# A nanobody against a plant metal-dependent protein hydrolase

The starting design was a nanobody (VHH) directed at a metal-dependent protein hydrolase from flowering plants (Mesangiospermae).

Target sequence: LWQWKLHLFELEQELKTDPLTKYVLYEDERSKGWRVQAVSVAPDRFESRKALPEKWRGMRDDELSKETGIPGCVFIHMSGFIGGNKTYEGALEMARAALKC

Starting nanobody: QVQLQESGGGLVQAGGSLRLSCAASGTTISNDDMGWYRQAPGKQREWVAGIFFLNQRMYADFVKGRFTISRDNAKNTVFLQMNSLKPEDTAVYYCNRITAETEENGDPWGKGTQVTVSS

A model of the two together, with the target as the first chain:
Amino acid sequence: LWQWKLHLFELEQELKTDPLTKYVLYEDERSKGWRVQAVSVAPDRFESRKALPEKWRGMRDDELSKETGIPGCVFIHMSGFIGGNKTYEGALEMARAALKC
Amino acid sequence: QVQLQESGGGLVQAGGSLRLSCAASGTTISNDDMGWYRQAPGKQREWVAGIFFLNQRMYADFVKGRFTISRDNAKNTVFLQMNSLKPEDTAVYYCNRITAETEENGDPWGKGTQVTVSS
């Protein structure tokens, strides 16, 4: 069951010119919210393939939702490595928006 | 009630190494998104490293390959191996979950562990 939390198939279809996965989506068991996590360039490297947009980093809640235009945003971490939305649909929209930046 | 206890700090000379531990009580932190943070006197707390879904690891730019985050789920513990320490790394080090709430609204912060790097 844990592999379907990644939900990467639709995002990769939108990136026809680059087959490499940029983001994984998963449910945080504690909060029941959804996370958008940047994938590293390699298993032993800390560099992201595509970090979340700098303009959103460190923002949270209503301010972030206004800035992104996406309802339910919770945060984007200052590292650009991870963000969150209250819903799967919102997290997917965040990933799609990040891919277009 | 969640409590996080950091340990393993101390005084070391520049170039030295320390291994920090973060043990949790009142909760299980296995498979959570966990982070290490640090705070020098008069400065704001800053993120150092994180371990995430599928054990992916991320580090702040200033780490530059010197630190390694890891965890042992059987011990309910997260570690930070710090090598090639510099005086600029002097700070109190804290661990916490990287949660939907900010560090201010998430799990309570522990007391931290002091790392002092002498030149």
């Amino acid at each position: 069951l844990w592999q379907w939390k990644l939900h990467l198939f639709e995002l990769e279809q939108e990136l026809k010119t680059d087959p490499l996965t940029k983001y994984v989506l998963y449910e945080d068991e504690r909060s029941k919210g959804w996370r958008v996590q940047a994938v590293s360039v390699a298993p032993d490297r800390f560099e992201s393939r595509k970090a979340l947009p700098e303009k959103w980093r460190g923002m949270r809640d209503d301010e972030l939702s206004k800035e992104t235009g996406i309802p339910g945003c919770v945060f984007i971490h200052m590292s650009g490595f991870i963000g969150g939305n209250k819903t799967y649909e919102g997290a997917l929209e965040m990933a799609r928006a990040a891919l277009k930046c | 009630q969640v409590q996080l206890q950091e340990s393993g700090g101390g005084l070391v000379q520049a170039g030295g190494s320390l291994r920090l531990s973060c043990a949790a009580s009142g909760t299980t932190i296995s498979n959570d998104d966990m982070g290490w943070y640090r705070q020098a006197p008069g400065k704001q707390r800053e993120w150092v490293a994180g371990i995430f879904f599928l054990n992916q690891r991320m580090y702040a730019d200033f780490v530059k390959g010197r630190f390694t985050i890891s965890r042992d789920n059987a011990k309910n513990t997260v570690f930070l191996q710090m090598n090639s320490l510099k005086p600029e790394d002097t700070a109190v080090y804290y661990c916490n979950r990287i949660t939907a709430e900010t560090e201010e609204n998430g799990d309570p912060w522990g007391k931290g562990t002091q790392v002092t790097v002498s030149s």

All structures and binding outcomes here were predicted by computer, and none was measured. Numbering is sequential along each chain, with no antibody scheme, and residues are the binder's unless assigned to the target.

The CDR2 region lay across target Y26, Q37, F46, F81 and I82, with framework W47 against target H77 and S79. CDR1 made polar contacts with target Y26, R30 and R35, while CDR3 reached target R30 and R60. Each design was compared with its parent, the best design up to that point.

## CDR2 and the target's aromatic surface

F53->T + R97->Y replaced a ring resting on target Y26 and an arginine close to the like charge of target R30. The predicted effect on binding was essentially nil. T53 kept the packing and the backbone hydrogen bond to target Q37, suggesting that the ring was dispensable, and Y97 lay against target R30.

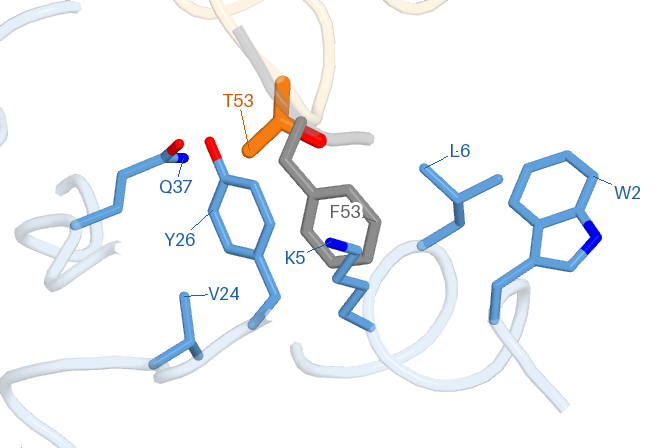
F53->T beside target Y26 and Q37, with the old side chain gray, the new one orange and target residues blue. The close-ups each come from a single predicted structure, whose polar contacts are dashed; the description keeps to bonds found in a majority of the models.

F52->N + L54->F + A100->I changed a ring on target F81 and I82, a leucine on target W2, and an alanine with no steady partner. The binder was expected to bind less tightly. It had no reliable pose, though a polar asparagine would plausibly suit that hydrophobic patch poorly.

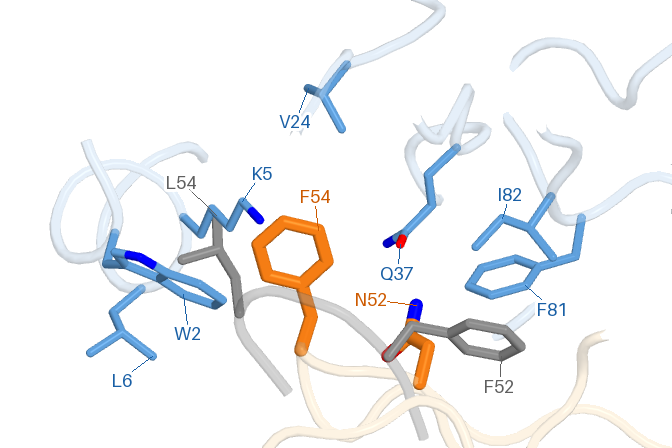
F52->N + L54->F near target W2, F81 and I82.

F53->H + R57->T + I98->T altered the contact with target Y26 and residues that grazed target F46 and H77. Predicted affinity held. The pose shifted, but H53 preserved both of the phenylalanine's interactions.

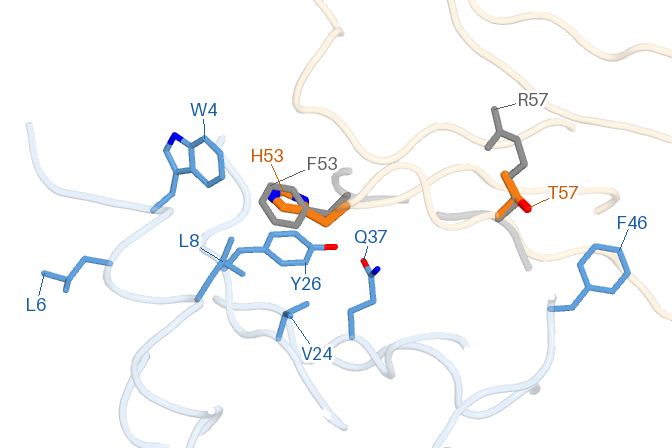
F53->H + R57->T near target Y26, Q37 and F46.

R57->E + M58->W + Y59->F reworked the stretch facing target F46 and F81. The modelled effect was neutral. W58 spread across target S40, F46, E47 and F81, but F53 lost its backbone bond to target Q37, perhaps cancelling any gain.

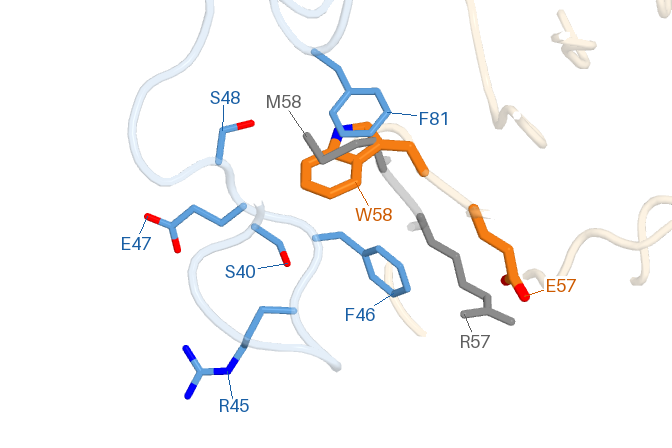
R57->E + M58->W near target S40, F46, E47 and F81.

F53->L + R57->W + I98->M exchanged the ring on target Y26 and the light contacts with target F46 and H77. The prediction for binding was unfavorable. No dependable pose emerged, leaving the cause unexplained.

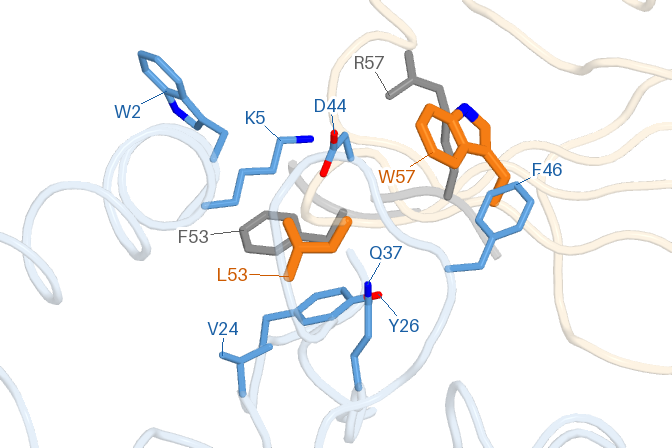
F53->L + R57->W near target Y26, Q37 and F46.

D32->Y + Q56->F put rings where aspartate had brushed target R30 and glutamine had rested on target F81. Weaker binding was expected. The binder could not be placed with confidence, and neither substitution could be singled out.

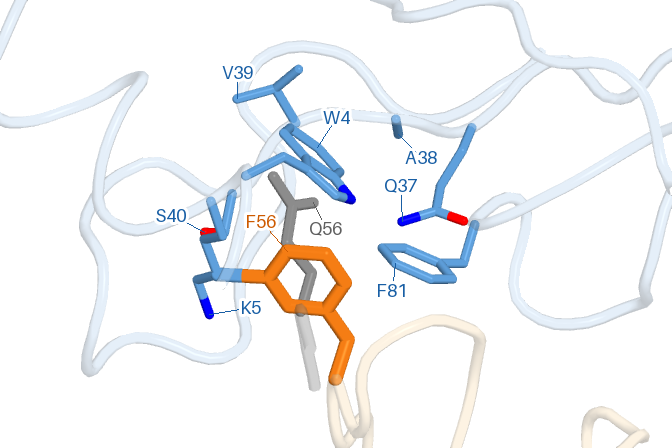
Q56->F near target V39, S40 and F81.

## CDR3 and the target's strands

R97->M + E103->F + E104->D removed the positive charge beside target R30 and replaced two glutamates that lacked steady contacts. As a result, predicted affinity increased, and this design became the parent. In a shifted pose, M97 still packed against target R30, while F103 reached target F75, H77 and I82. Both reduced repulsion and new hydrophobic burial may have contributed.

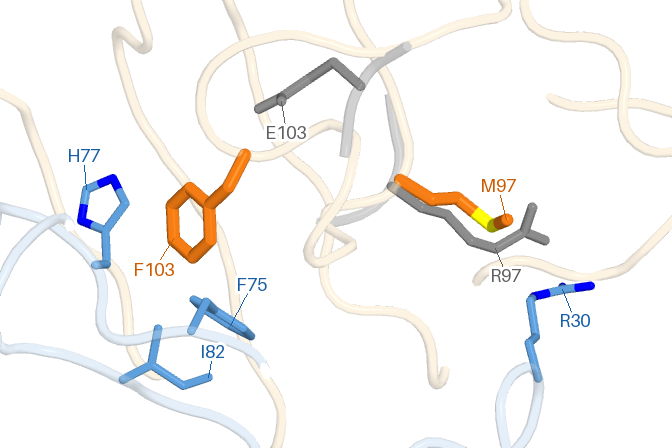
R97->M + E103->F near target R30, F75, H77 and I82, with the old binder laid onto the new pose.

D33->S + F52->Y + N55->Y changed an aspartate bonded to target Y26 and R35, the ring on target I82, and an unengaged asparagine. The computed effect was detrimental. Y52 added a hydrogen bond to target S79, but S33 lost both the hydrogen bond to target Y26 and the salt bridge to target R35. Serine may have been too short for this site.

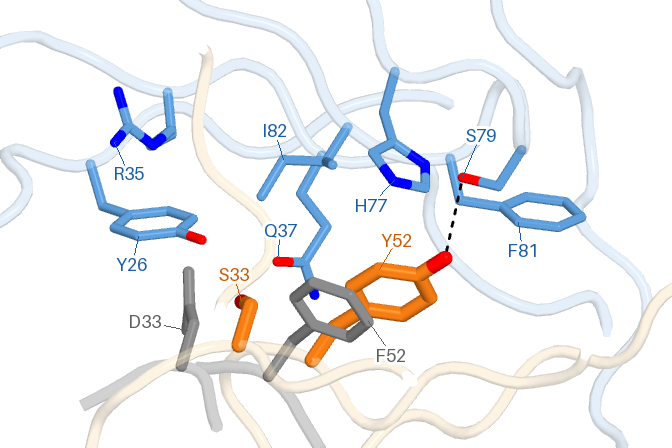
D33->S + F52->Y near target Y26, R35, S79 and I82.

T28->V + F53->I replaced a threonine whose backbone bonded to target R30 and the ring on target Y26. The prediction showed about the same binding. V28 lost its bond, whereas I53 kept the packing and the link to target Q37, which runs through the backbone and needs no particular side chain.

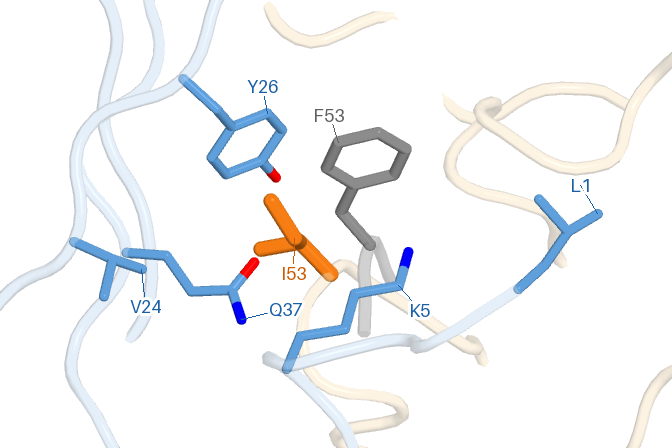
F53->I near target V24, Y26 and Q37.

A100->P + F103->M changed two residues on target F75, the second also touching target H77 and I82. The binder was expected to bind more tightly, and both substitutions were carried forward. P100 retained a backbone hydrogen bond to target R60 and added target V74 to its packing. M103 lay along target G58, R60, F75, I76 and H77. Proline may have steadied the loop, and flexible methionine may have followed the surface better than a rigid ring.

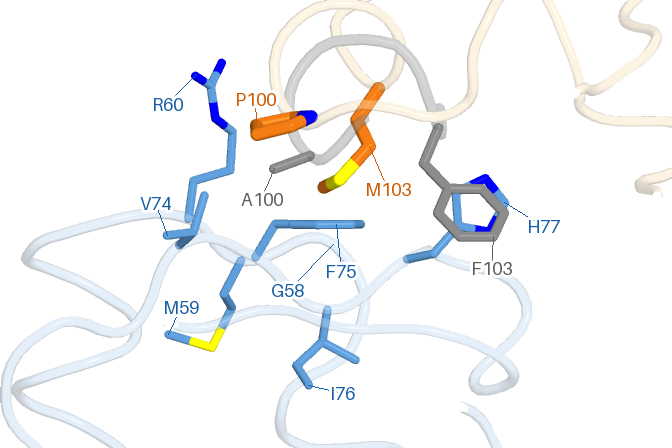
A100->P + F103->M near target R60, V74, F75 and H77, with the old binder laid onto the new pose.

## Around target Y26, R30 and F46

F53->Y + Y59->L + I98->L altered residues packed against target Y26 and F46 and one bonded through its backbone to target R35. Predicted affinity fell sharply. All three kept those contacts, and Y53 also reached target K5 and V24. Losses elsewhere, including the contact of M103 with target R60, hinted at a disturbed fit but did not explain so large a drop.

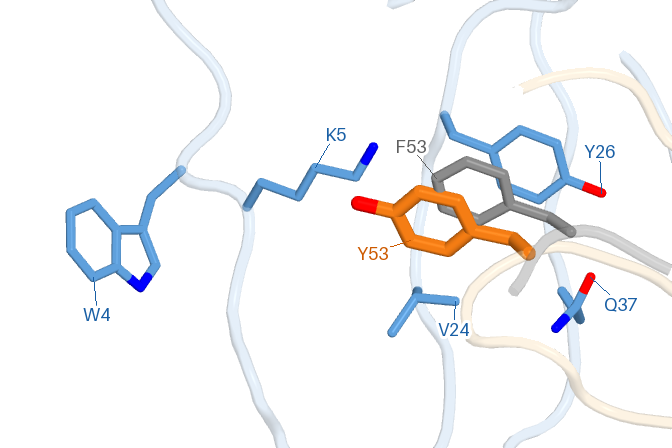
F53->Y near target K5, V24, Y26 and Q37.

R57->S + D107->Y shortened a side chain on target F46 and replaced an aspartate with no steady target contact. The modelled effect was strongly detrimental. S57 only skimmed target F46, while Y107 packed against target R30 and hydrogen-bonded to it. Lost packing or an altered CDR3 shape could have outweighed that new bond.

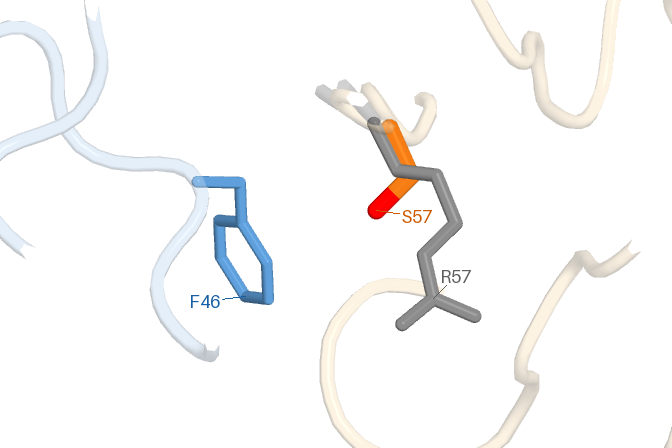
R57->S beside target F46.

F53->E + Q56->I replaced the ring on target Y26 and a glutamine by then hydrogen-bonded to target K5, Q37, A38 and S40. The predicted effect on binding was unfavorable. E53 stayed on target Y26, I56 touched only target V39, and neighboring residues lost packing on target F46 and F81. That loosening, or the new charge against an aromatic surface, may have been responsible.

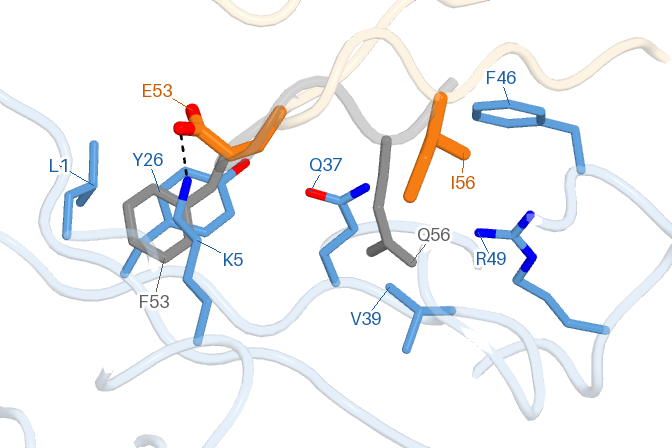
F53->E + Q56->I near target K5, Y26, Q37 and V39.

D33->Y + F52->L changed the polar partner of target Y26 and R35 and the ring on target F81 and I82. The binder was expected to bind far less tightly. No trustworthy pose was found, so crowding at position 33 and poorer filling at 52 remained conjectures.

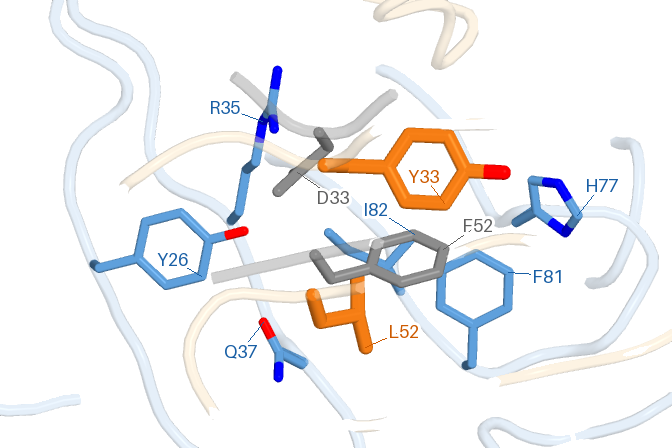
D33->Y + F52->L near target Y26, R35, F81 and I82.

## CDR1 and the strand facing target F81

Q56->M + M58->A + Y59->G removed the glutamine's hydrogen-bonding group and trimmed side chains on target F46 and F81. Computed affinity held, and the parent stayed. M56 packed against target V39 and F81, A58 still met target F81, and G59 hardly reached target F46. The new packing may have offset the lost bonds.

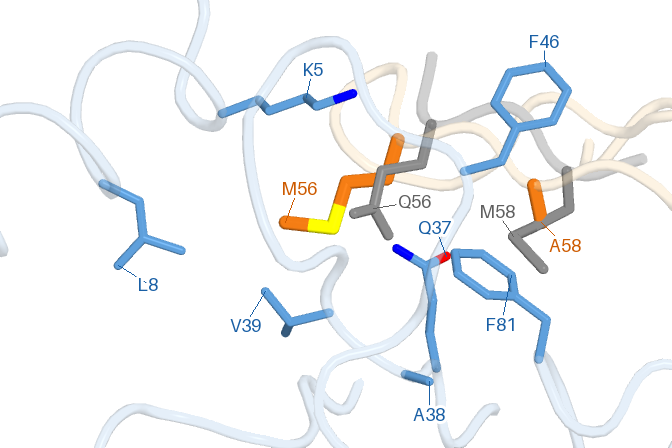
Q56->M + M58->A near target V39, F46 and F81.

D33->N + R57->S + M58->A neutralized the partner of target R35 and shortened two residues on target F46. The predicted effect was favorable, making this the parent. N33 gave up the salt bridge but kept the hydrogen bond to target Y26, which suggested that the charge was dispensable. S57 made a backbone bond to target R49, A58 stayed on target F81, and framework Y37 bonded to target H77. The presence of S57 here also cast suspicion on D107->Y in the earlier pairing.

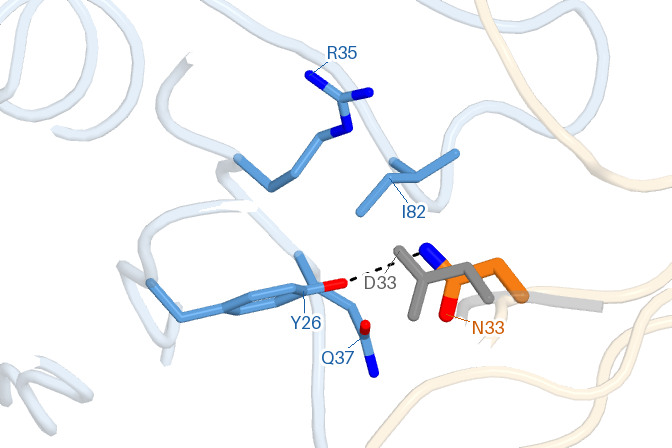
D33->N near target Y26 and R35.

D32->M + F52->L replaced an aspartate salt-bridged to target R30 and the ring on target Q37, F81 and I82. The prediction for binding was strongly unfavorable. M32 offered target R30 only packing, and L52 no longer reached target I82. Either loss could have mattered, although both designs containing L52 fell steeply.

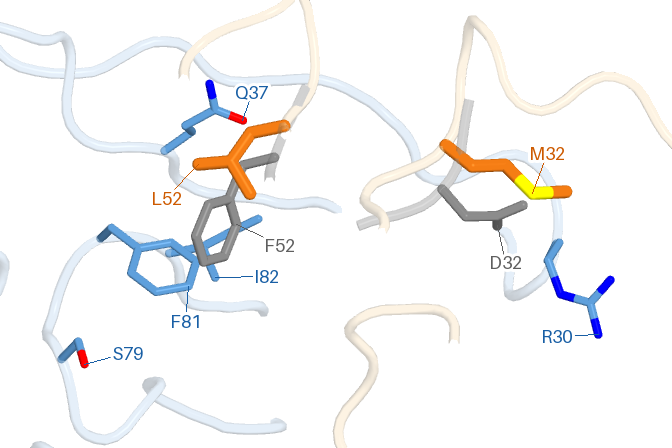
D32->M + F52->L near target R30, Q37, F81 and I82.

Q56->M + Y59->G changed a glutamine that touched target V39 and bonded to the backbone of target S40, along with a tyrosine that had no steady contact in this parent. Tighter binding was expected, and both were kept. M56 packed against target V39, S40 and F81, while S57 and framework A49 settled against target F46, perhaps because glycine made room. The same pair had been part of a neutral design earlier, so its value apparently depended on the surrounding residues.

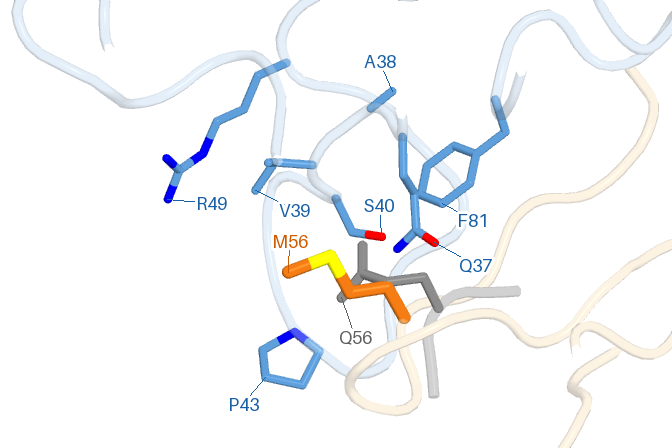
Q56->M near target V39, S40 and F81.

## The whole interface

That last design was the best overall, with predicted binding far better than at the start and a confidently modelled interface. It carried D33->N + Q56->M + R57->S + M58->A + Y59->G + R97->M + A100->P + E103->M + E104->D.

Final nanobody: QVQLQESGGGLVQAGGSLRLSCAASGTTISNDNMGWYRQAPGKQREWVAGIFFLNMSAGADFVKGRFTISRDNAKNTVFLQMNSLKPEDTAVYYCNMITPETMDNGDPWGKGTQVTVSS

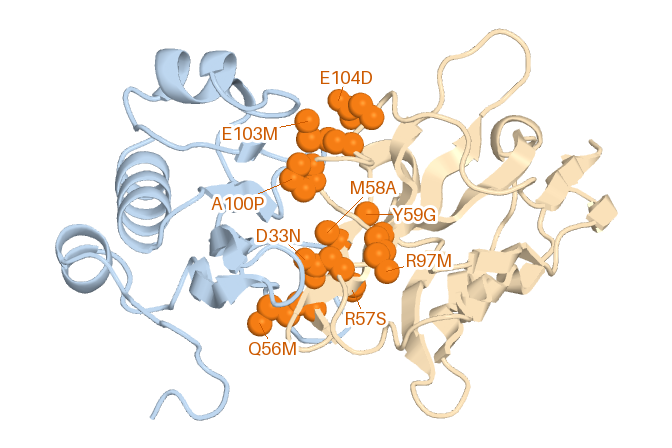
The final complex, with the target pale blue, the binder pale orange and side chains that differ from the start as orange spheres.

The predictions favored hydrophobic cover on two target patches: F52 and M56 around target V39, F81 and I82, and P100 and M103 along target R60 and V74 to H77, with framework W47 alongside. They also favored small residues at positions 57 to 59, where target F46 met framework A49, V63 and I69. Target Y26 was best served by a compact hydrogen-bonding partner at position 33, and target R30 by acidic D32 and an uncharged residue at 97. Position 53 tolerated threonine, histidine and isoleucine without gain.

The predictions disfavored designs that replaced F52 or D32, put serine or tyrosine at 33, phenylalanine or isoleucine at 56, or tyrosine at 107. No design that introduced tyrosine or tryptophan improved on its parent, even where it gained contacts. Because substitutions always came in groups, these preferences were firmer for the combinations than for any single residue.